The target is a probable xsa-invasion chaperone protein from Pseudomonadota, possibly just one domain of it.

Target sequence: MSETEQKFDMEELNRLNRSIFAAIQKGATIKDLHGVTDAAMEGMYAYAYRFYQQGKLKEAESFFRFLFMYNFRCAEYPMGLAAVYQLKGEYQKAIEYYAIASSLAKDDLRPIFHSAQCYLCLGKRSLARQNFEVVLKCAGEQVLKDAAKACLNVMDKDLRHAETASLEQGD

Its largely helical site is met by a 76-residue minibinder.

Starting binder sequence: MGEWIDFLKEFIGFLDGEDAEKMQKLAKELAKSTDKEEQREIINEIMKLAKTYDPNNPITQPIMLFLKILLKIVNS

At this site the target offers a hydrophobic surface that includes Val36, Met44, Tyr47, Phe51, Phe63, Phe66 and Met69, alongside the polar Lys58, Glu59, Ser62 and Arg65. The binder faces it with helices 1 and 4. All structures and binding outcomes here are predictions, with no experimental measurement behind them. Each mutant is built from and compared with the parent, the best design up to that point.

Q: Does p.Leu65Tyr weaken binding?

A: Yes, it is predicted to. Binder Leu65, in helix 4, rests against target Val36 and Met44. Tyrosine may be too bulky or polar for that patch, but the mutant cannot be placed reliably on the target, so its contacts are unknown.

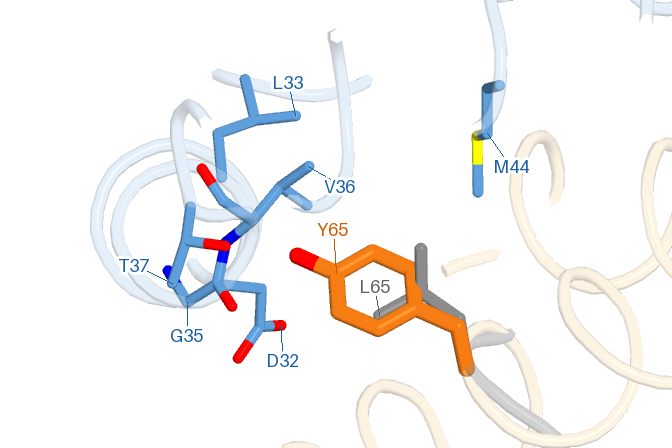
p.Leu65Tyr is laid onto the parent's pose near target Val36 and Met44, with the old side chain gray, the new one orange and target residues blue. These views use one predicted model apiece and draw its polar contacts as dashes; a bond that most other predictions lack is treated as absent in the text.

Q: Should we prioritize p.Leu65Gly when choosing which binders to make?

A: No, deprioritize it; predicted binding falls. Again the model settles on no clear binding arrangement. Glycine removes the side chain that meets target Val36 and Met44 and also tends to loosen helices, either of which could matter.

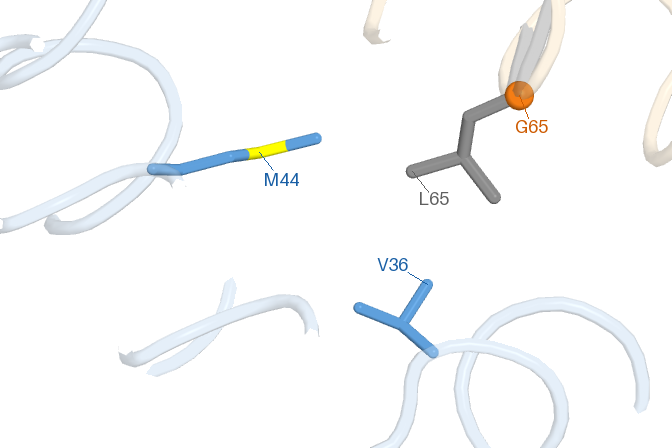
p.Leu65Gly is overlaid on the parent's pose beside target Val36 and Met44.

Q: What is the expected affinity change for p.Phe7Tyr?

A: A decrease. Binder Phe7, in helix 1, lies against target Phe66 and Met69. Tyrosine adds a hydroxyl that may be costly to bury among such oily neighbours, although the mutant's placement is too uncertain to show this.

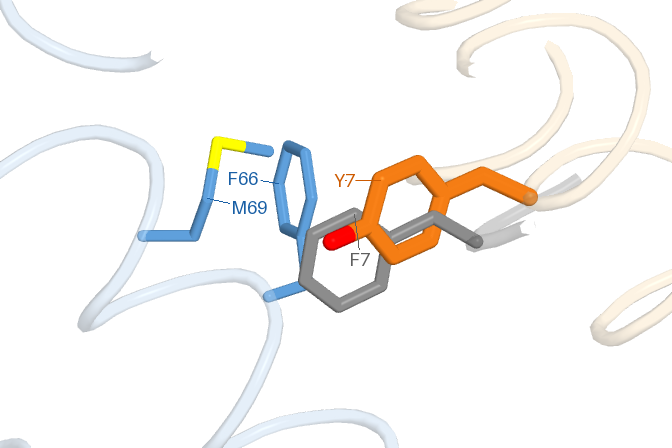
p.Phe7Tyr is shown with target Phe66 and Met69.

Q: Does p.Glu10Tyr weaken binding?

A: Yes, in the prediction it does. Binder Glu10, in helix 1, forms a hydrogen bond with target Ser62 and a salt bridge with target Arg65. No dependable complex emerges for the mutant, but a neutral tyrosine cannot replace that charge pairing, which plausibly explains the loss.

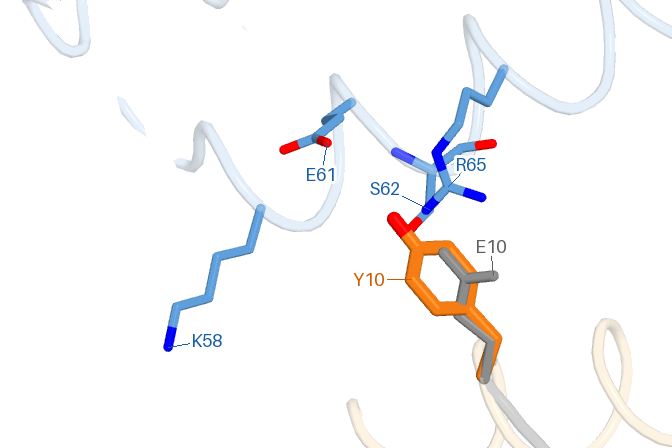
p.Glu10Tyr is laid onto the parent's pose among target Lys58, Glu61, Ser62 and Arg65.

Q: Should p.Phe11Tyr be a priority?

A: No; computed binding falls. Binder Phe11, also in helix 1, sits against target Ser62 and Phe63. The mutant's position is unresolved, so we can only suspect that the added hydroxyl fits poorly.

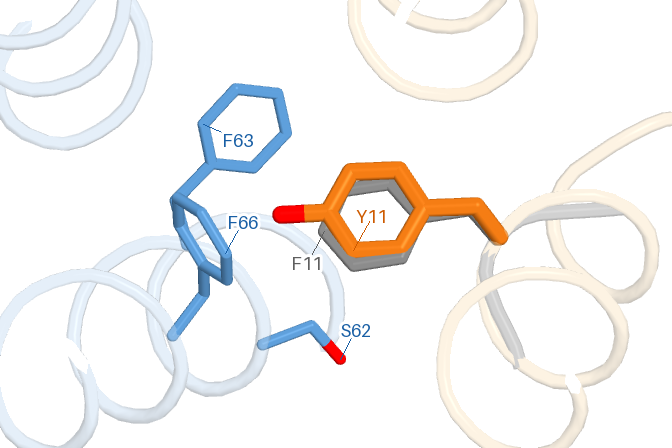
p.Phe11Tyr is overlaid on the parent's pose near target Ser62, Phe63 and Phe66.

Q: What affinity change do we expect for p.Ile73Met?

A: None to speak of. Binder Ile73, in helix 4, has no consistent partner on the target. Methionine only grazes target Gly27, and the binder shifts its position. So marginal a contact probably adds little, and the starting design remains the parent.

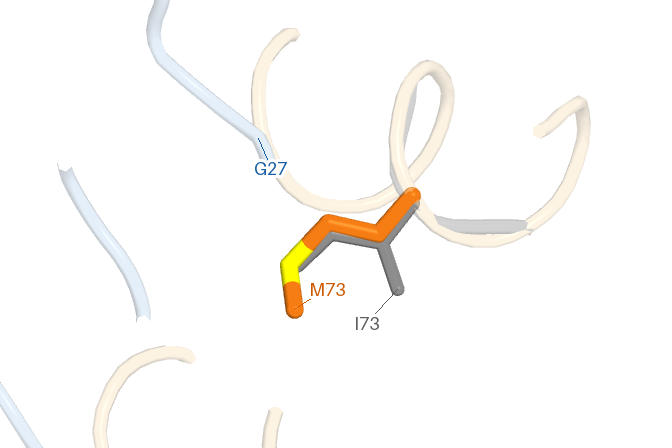
p.Ile73Met is shown near target Gly27, with the parent laid onto the mutant's pose.

Q: Does p.Phe7His weaken binding?

A: Yes, modelled binding is weaker. Histidine is smaller and more polar than phenylalanine, and probably a poorer partner for target Phe66 and Met69. There is no trustworthy structure of the mutant complex to check that against.

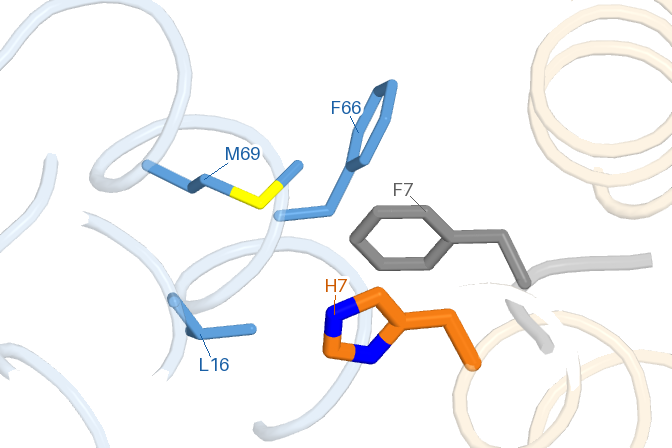
p.Phe7His is shown with target Leu16, Phe66 and Met69.

Q: Should we prioritize p.Pro62Met?

A: Yes, prioritize it; predicted binding rises. Binder Pro62, in helix 4, touches target Met44 and Phe63. Methionine keeps both and also reaches target Phe66, while the binder shifts and its Leu65 loses contact with target Val36. The long, flexible, nonpolar side chain seems to fill this hydrophobic space more completely. This mutant becomes the parent.

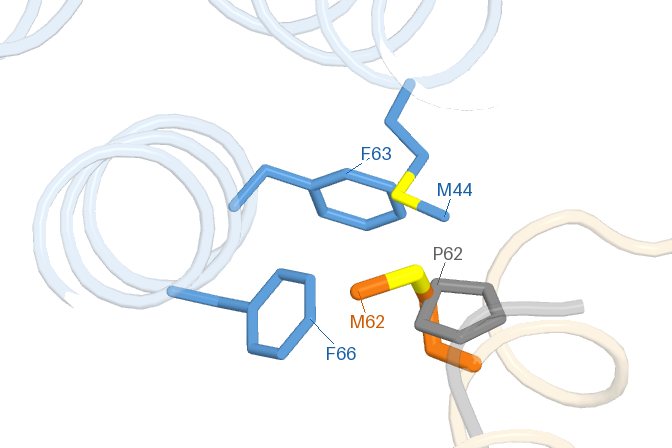
p.Pro62Met is shown with target Met44, Phe63 and Phe66.

Q: What is the expected affinity change for p.Gln61Lys?

A: An increase. Binder Gln61, in helix 4, merely brushes target Tyr47, whereas lysine forms a hydrogen bond with it. Lysine's longer reach may be what allows the bond, which appears to outweigh a lost contact between binder Trp4 and target Ile30. The parent now carries both Lys61 and Met62.

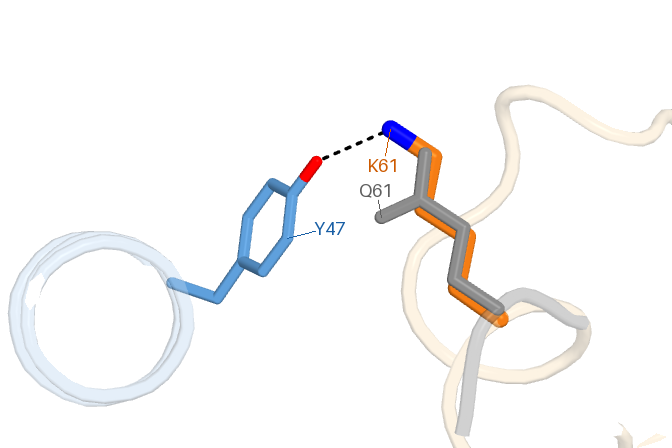
p.Gln61Lys is shown beside target Tyr47.

Q: Does p.Phe11Tyr weaken binding in this parent?

A: Yes, and the predicted loss is large. Tyrosine keeps the ring's contacts with target Ser62 and Phe63 and adds hydrogen bonding to their backbone. Elsewhere, binder Pro58 gains contact with target Phe63, and binder Glu10 no longer presses against target Ser62. A new hydrogen bond need not be a net gain: here it may fail to repay the cost of stripping water from the hydroxyl and making room for it.

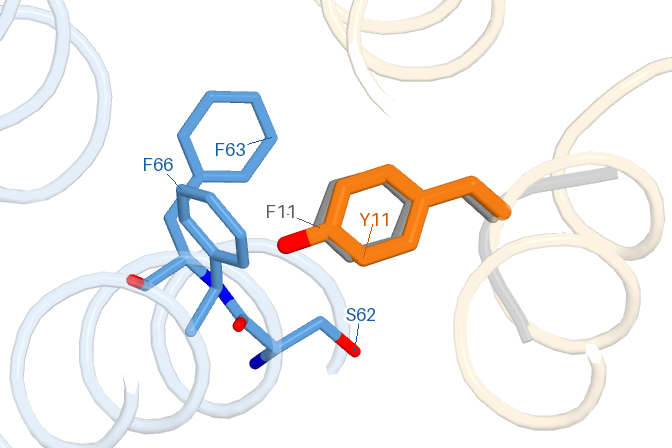
p.Phe11Tyr is shown with target Ser62, Phe63 and Phe66.

Q: Does p.Phe11Ile deserve priority?

A: No; computed binding falls sharply. Isoleucine loses target Phe63 and only skims target Ser62. Binder Pro58 and Ile69 gain contacts with target Phe63 and Phe66 respectively, but binder Trp4 and Glu10 lose their packing against target Phe66 and Ser62. Being hydrophobic is apparently not enough without the ring's reach.

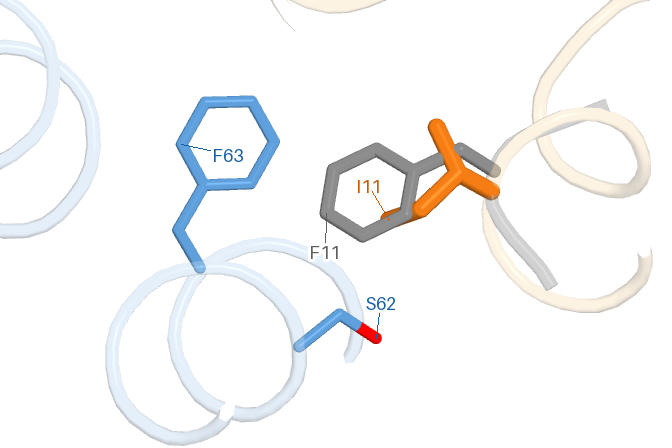
p.Phe11Ile is shown beside target Ser62 and Phe63.

Q: What affinity change is expected for p.Phe11Trp?

A: A large decrease. Tryptophan hydrogen-bonds to target Ser62 and lies against target Phe63 and Phe66, while the binder moves and its Ile59 meets target Phe51. These contacts alone do not explain the loss, though the movement suggests that the larger ring is hard to accommodate.

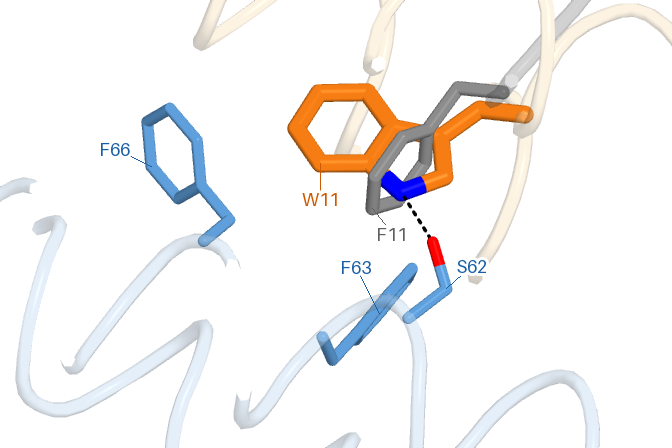
p.Phe11Trp is shown among target Ser62, Phe63 and Phe66.

Q: Does p.Phe7Asp weaken binding?

A: Yes, severely, according to the prediction. In this parent, binder Phe7 lies across target Arg65, Phe66 and Met69. Aspartate gives these up for a salt bridge with target Lys26, which binder Glu3 also touches. Binder Trp4 leaves target Phe66 and Met69 for target Lys26 and Thr29. The new ion pair is probably a poor return for so much lost hydrophobic contact.

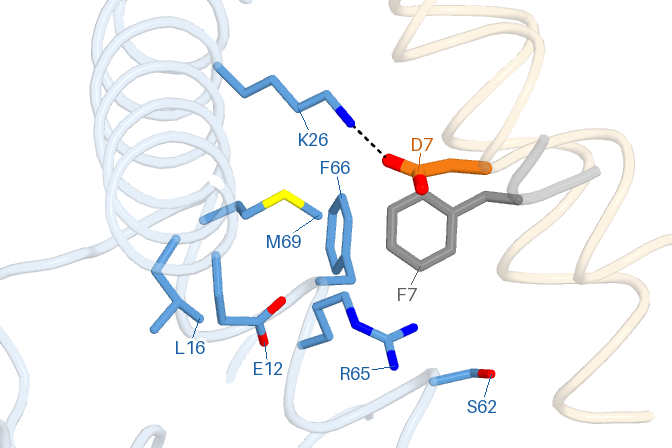
p.Phe7Asp is shown with target residues including Lys26, Arg65, Phe66 and Met69.

Q: Should we prioritize p.Phe66Ile?

A: Yes; modelled binding rises. The binder's Phe66, in helix 4, happens to face the target's own Phe66. Isoleucine preserves that contact, and binder Phe11 now reaches target Phe66 too. A smaller nonpolar side chain may let its neighbours settle more snugly. Ile66 joins Lys61 and Met62 in the parent.

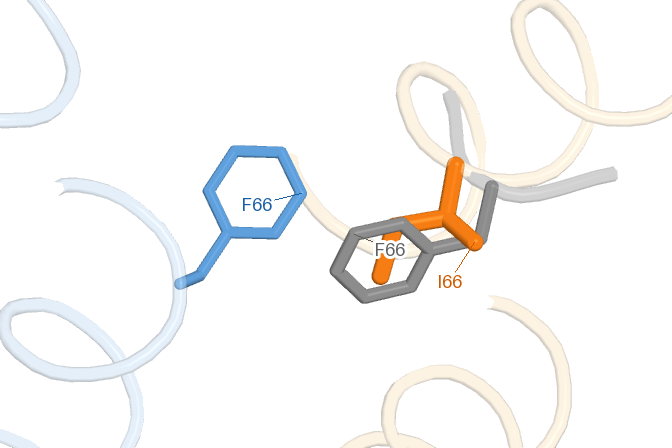
The binder's p.Phe66Ile is shown beside the target's Phe66.

Q: What is the expected affinity change for p.Phe11Val?

A: A decrease. Binder Phe11 now touches target Ser62, Phe63 and Phe66, whereas valine holds no lasting contact and seems simply too short. Binder Trp4, Pro58 and Ile69 pick up target Ile30, Phe63 and Tyr70 respectively, without making up the difference.

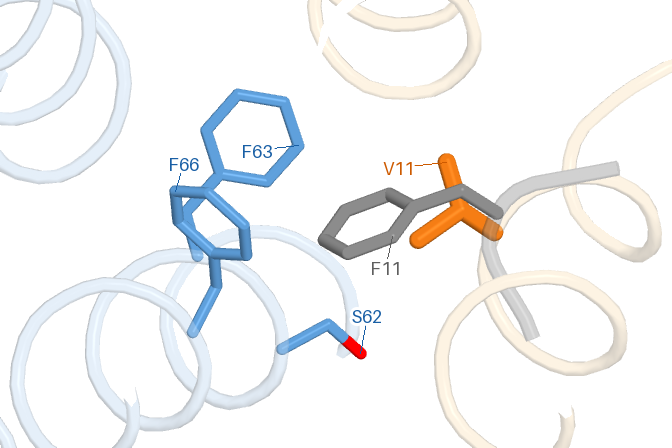
p.Phe11Val is shown with target Ser62, Phe63 and Phe66.

Q: Does p.Phe7Arg weaken binding?

A: Yes, that is the prediction. Arginine still lies along target Arg65 and Met69, but it loses target Phe66 and brings its positive charge close to that of target Arg65. Repulsion and the missing aromatic contact probably both contribute.

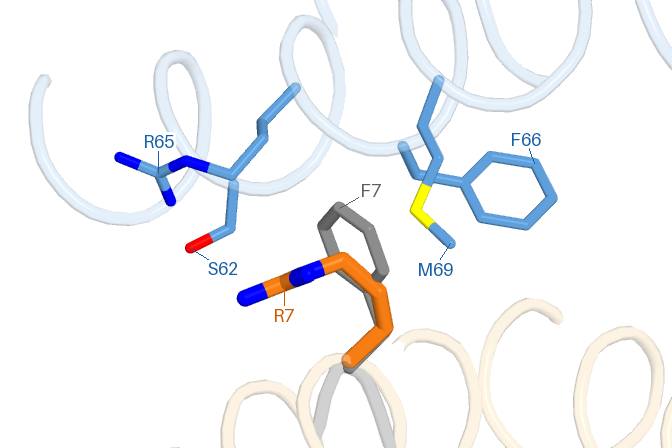
p.Phe7Arg is shown among target Ser62, Arg65, Phe66 and Met69.

Q: Should p.Met62Asn be high on our list to make?

A: No; predicted binding drops steeply. Like methionine, asparagine touches target Met44, Phe63 and Phe66, so the list of partners does not explain the drop. Chemistry may: a short polar amide is a poor match for nonpolar surroundings.

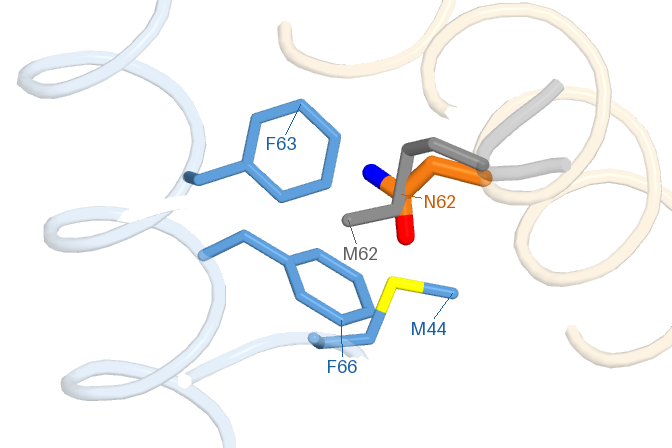
p.Met62Asn is shown with target Met44, Phe63 and Phe66.

Q: What affinity change do we expect for p.Met62Val?

A: A large decrease. Valine keeps target Phe63 and Phe66 but falls short of target Met44. Although binder Pro58 gains target Phe63, binder Lys61 loses both its hydrogen bond and its packing with target Tyr47. Methionine's length may therefore both fill the space and help keep the neighbouring lysine in position.

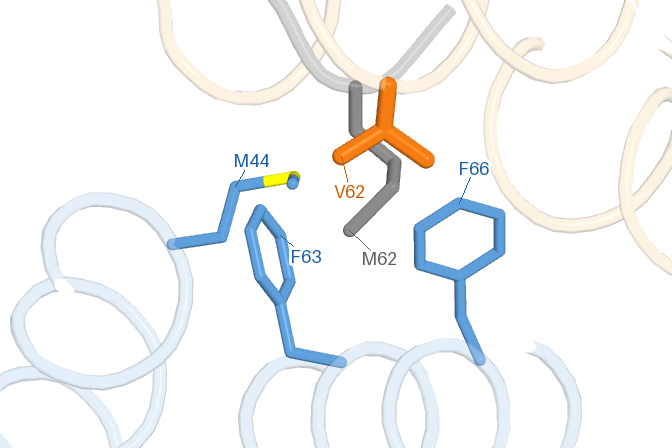
p.Met62Val is shown beside target Met44, Phe63 and Phe66.

The best design of the series is p.Gln61Lys/p.Pro62Met/p.Phe66Ile, which has a confidently modelled interface and is predicted to bind far better than the starting design.

Final binder sequence: MGEWIDFLKEFIGFLDGEDAEKMQKLAKELAKSTDKEEQREIINEIMKLAKTYDPNNPITKMIMLILKILLKIVNS

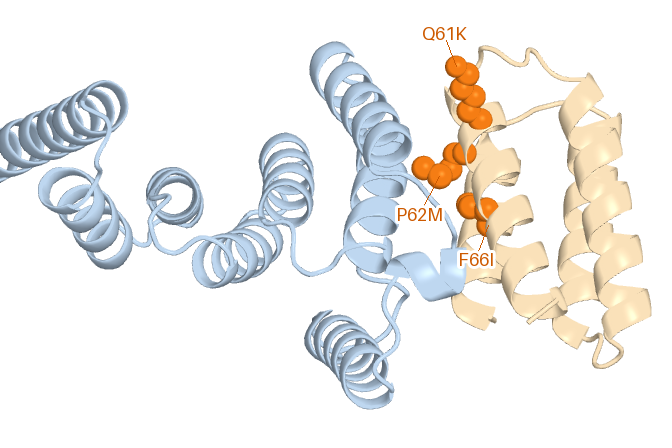
The whole final complex is shown with the target pale blue, the binder pale orange and the side chains that differ from the start as orange spheres.

So what does this target want from a binder? The predictions favor a closely fitted hydrophobic core around target Phe63 and Phe66, with polar contacts beside it. On binder helix 1, that means phenylalanine at positions 7 and 11, and glutamate at 10 to pair with target Ser62 and Arg65. On binder helix 4, it means lysine at 61 to reach target Tyr47, the long nonpolar methionine at 62, leucine at 65, and isoleucine in preference to phenylalanine at 66. Binder Glu3, Trp4, Phe14, Pro58 and Ile59 also belong to the final interface, but no mutant tests them.

The predictions argue against polar or charged groups at binder position 7, against larger, smaller or hydroxyl-bearing side chains at 11, and against short ones at 62. They also disfavor tyrosine at 10 and either tyrosine or glycine at 65. Within the core, they favor nonpolar shape and fit over an extra hydrogen bond or salt bridge.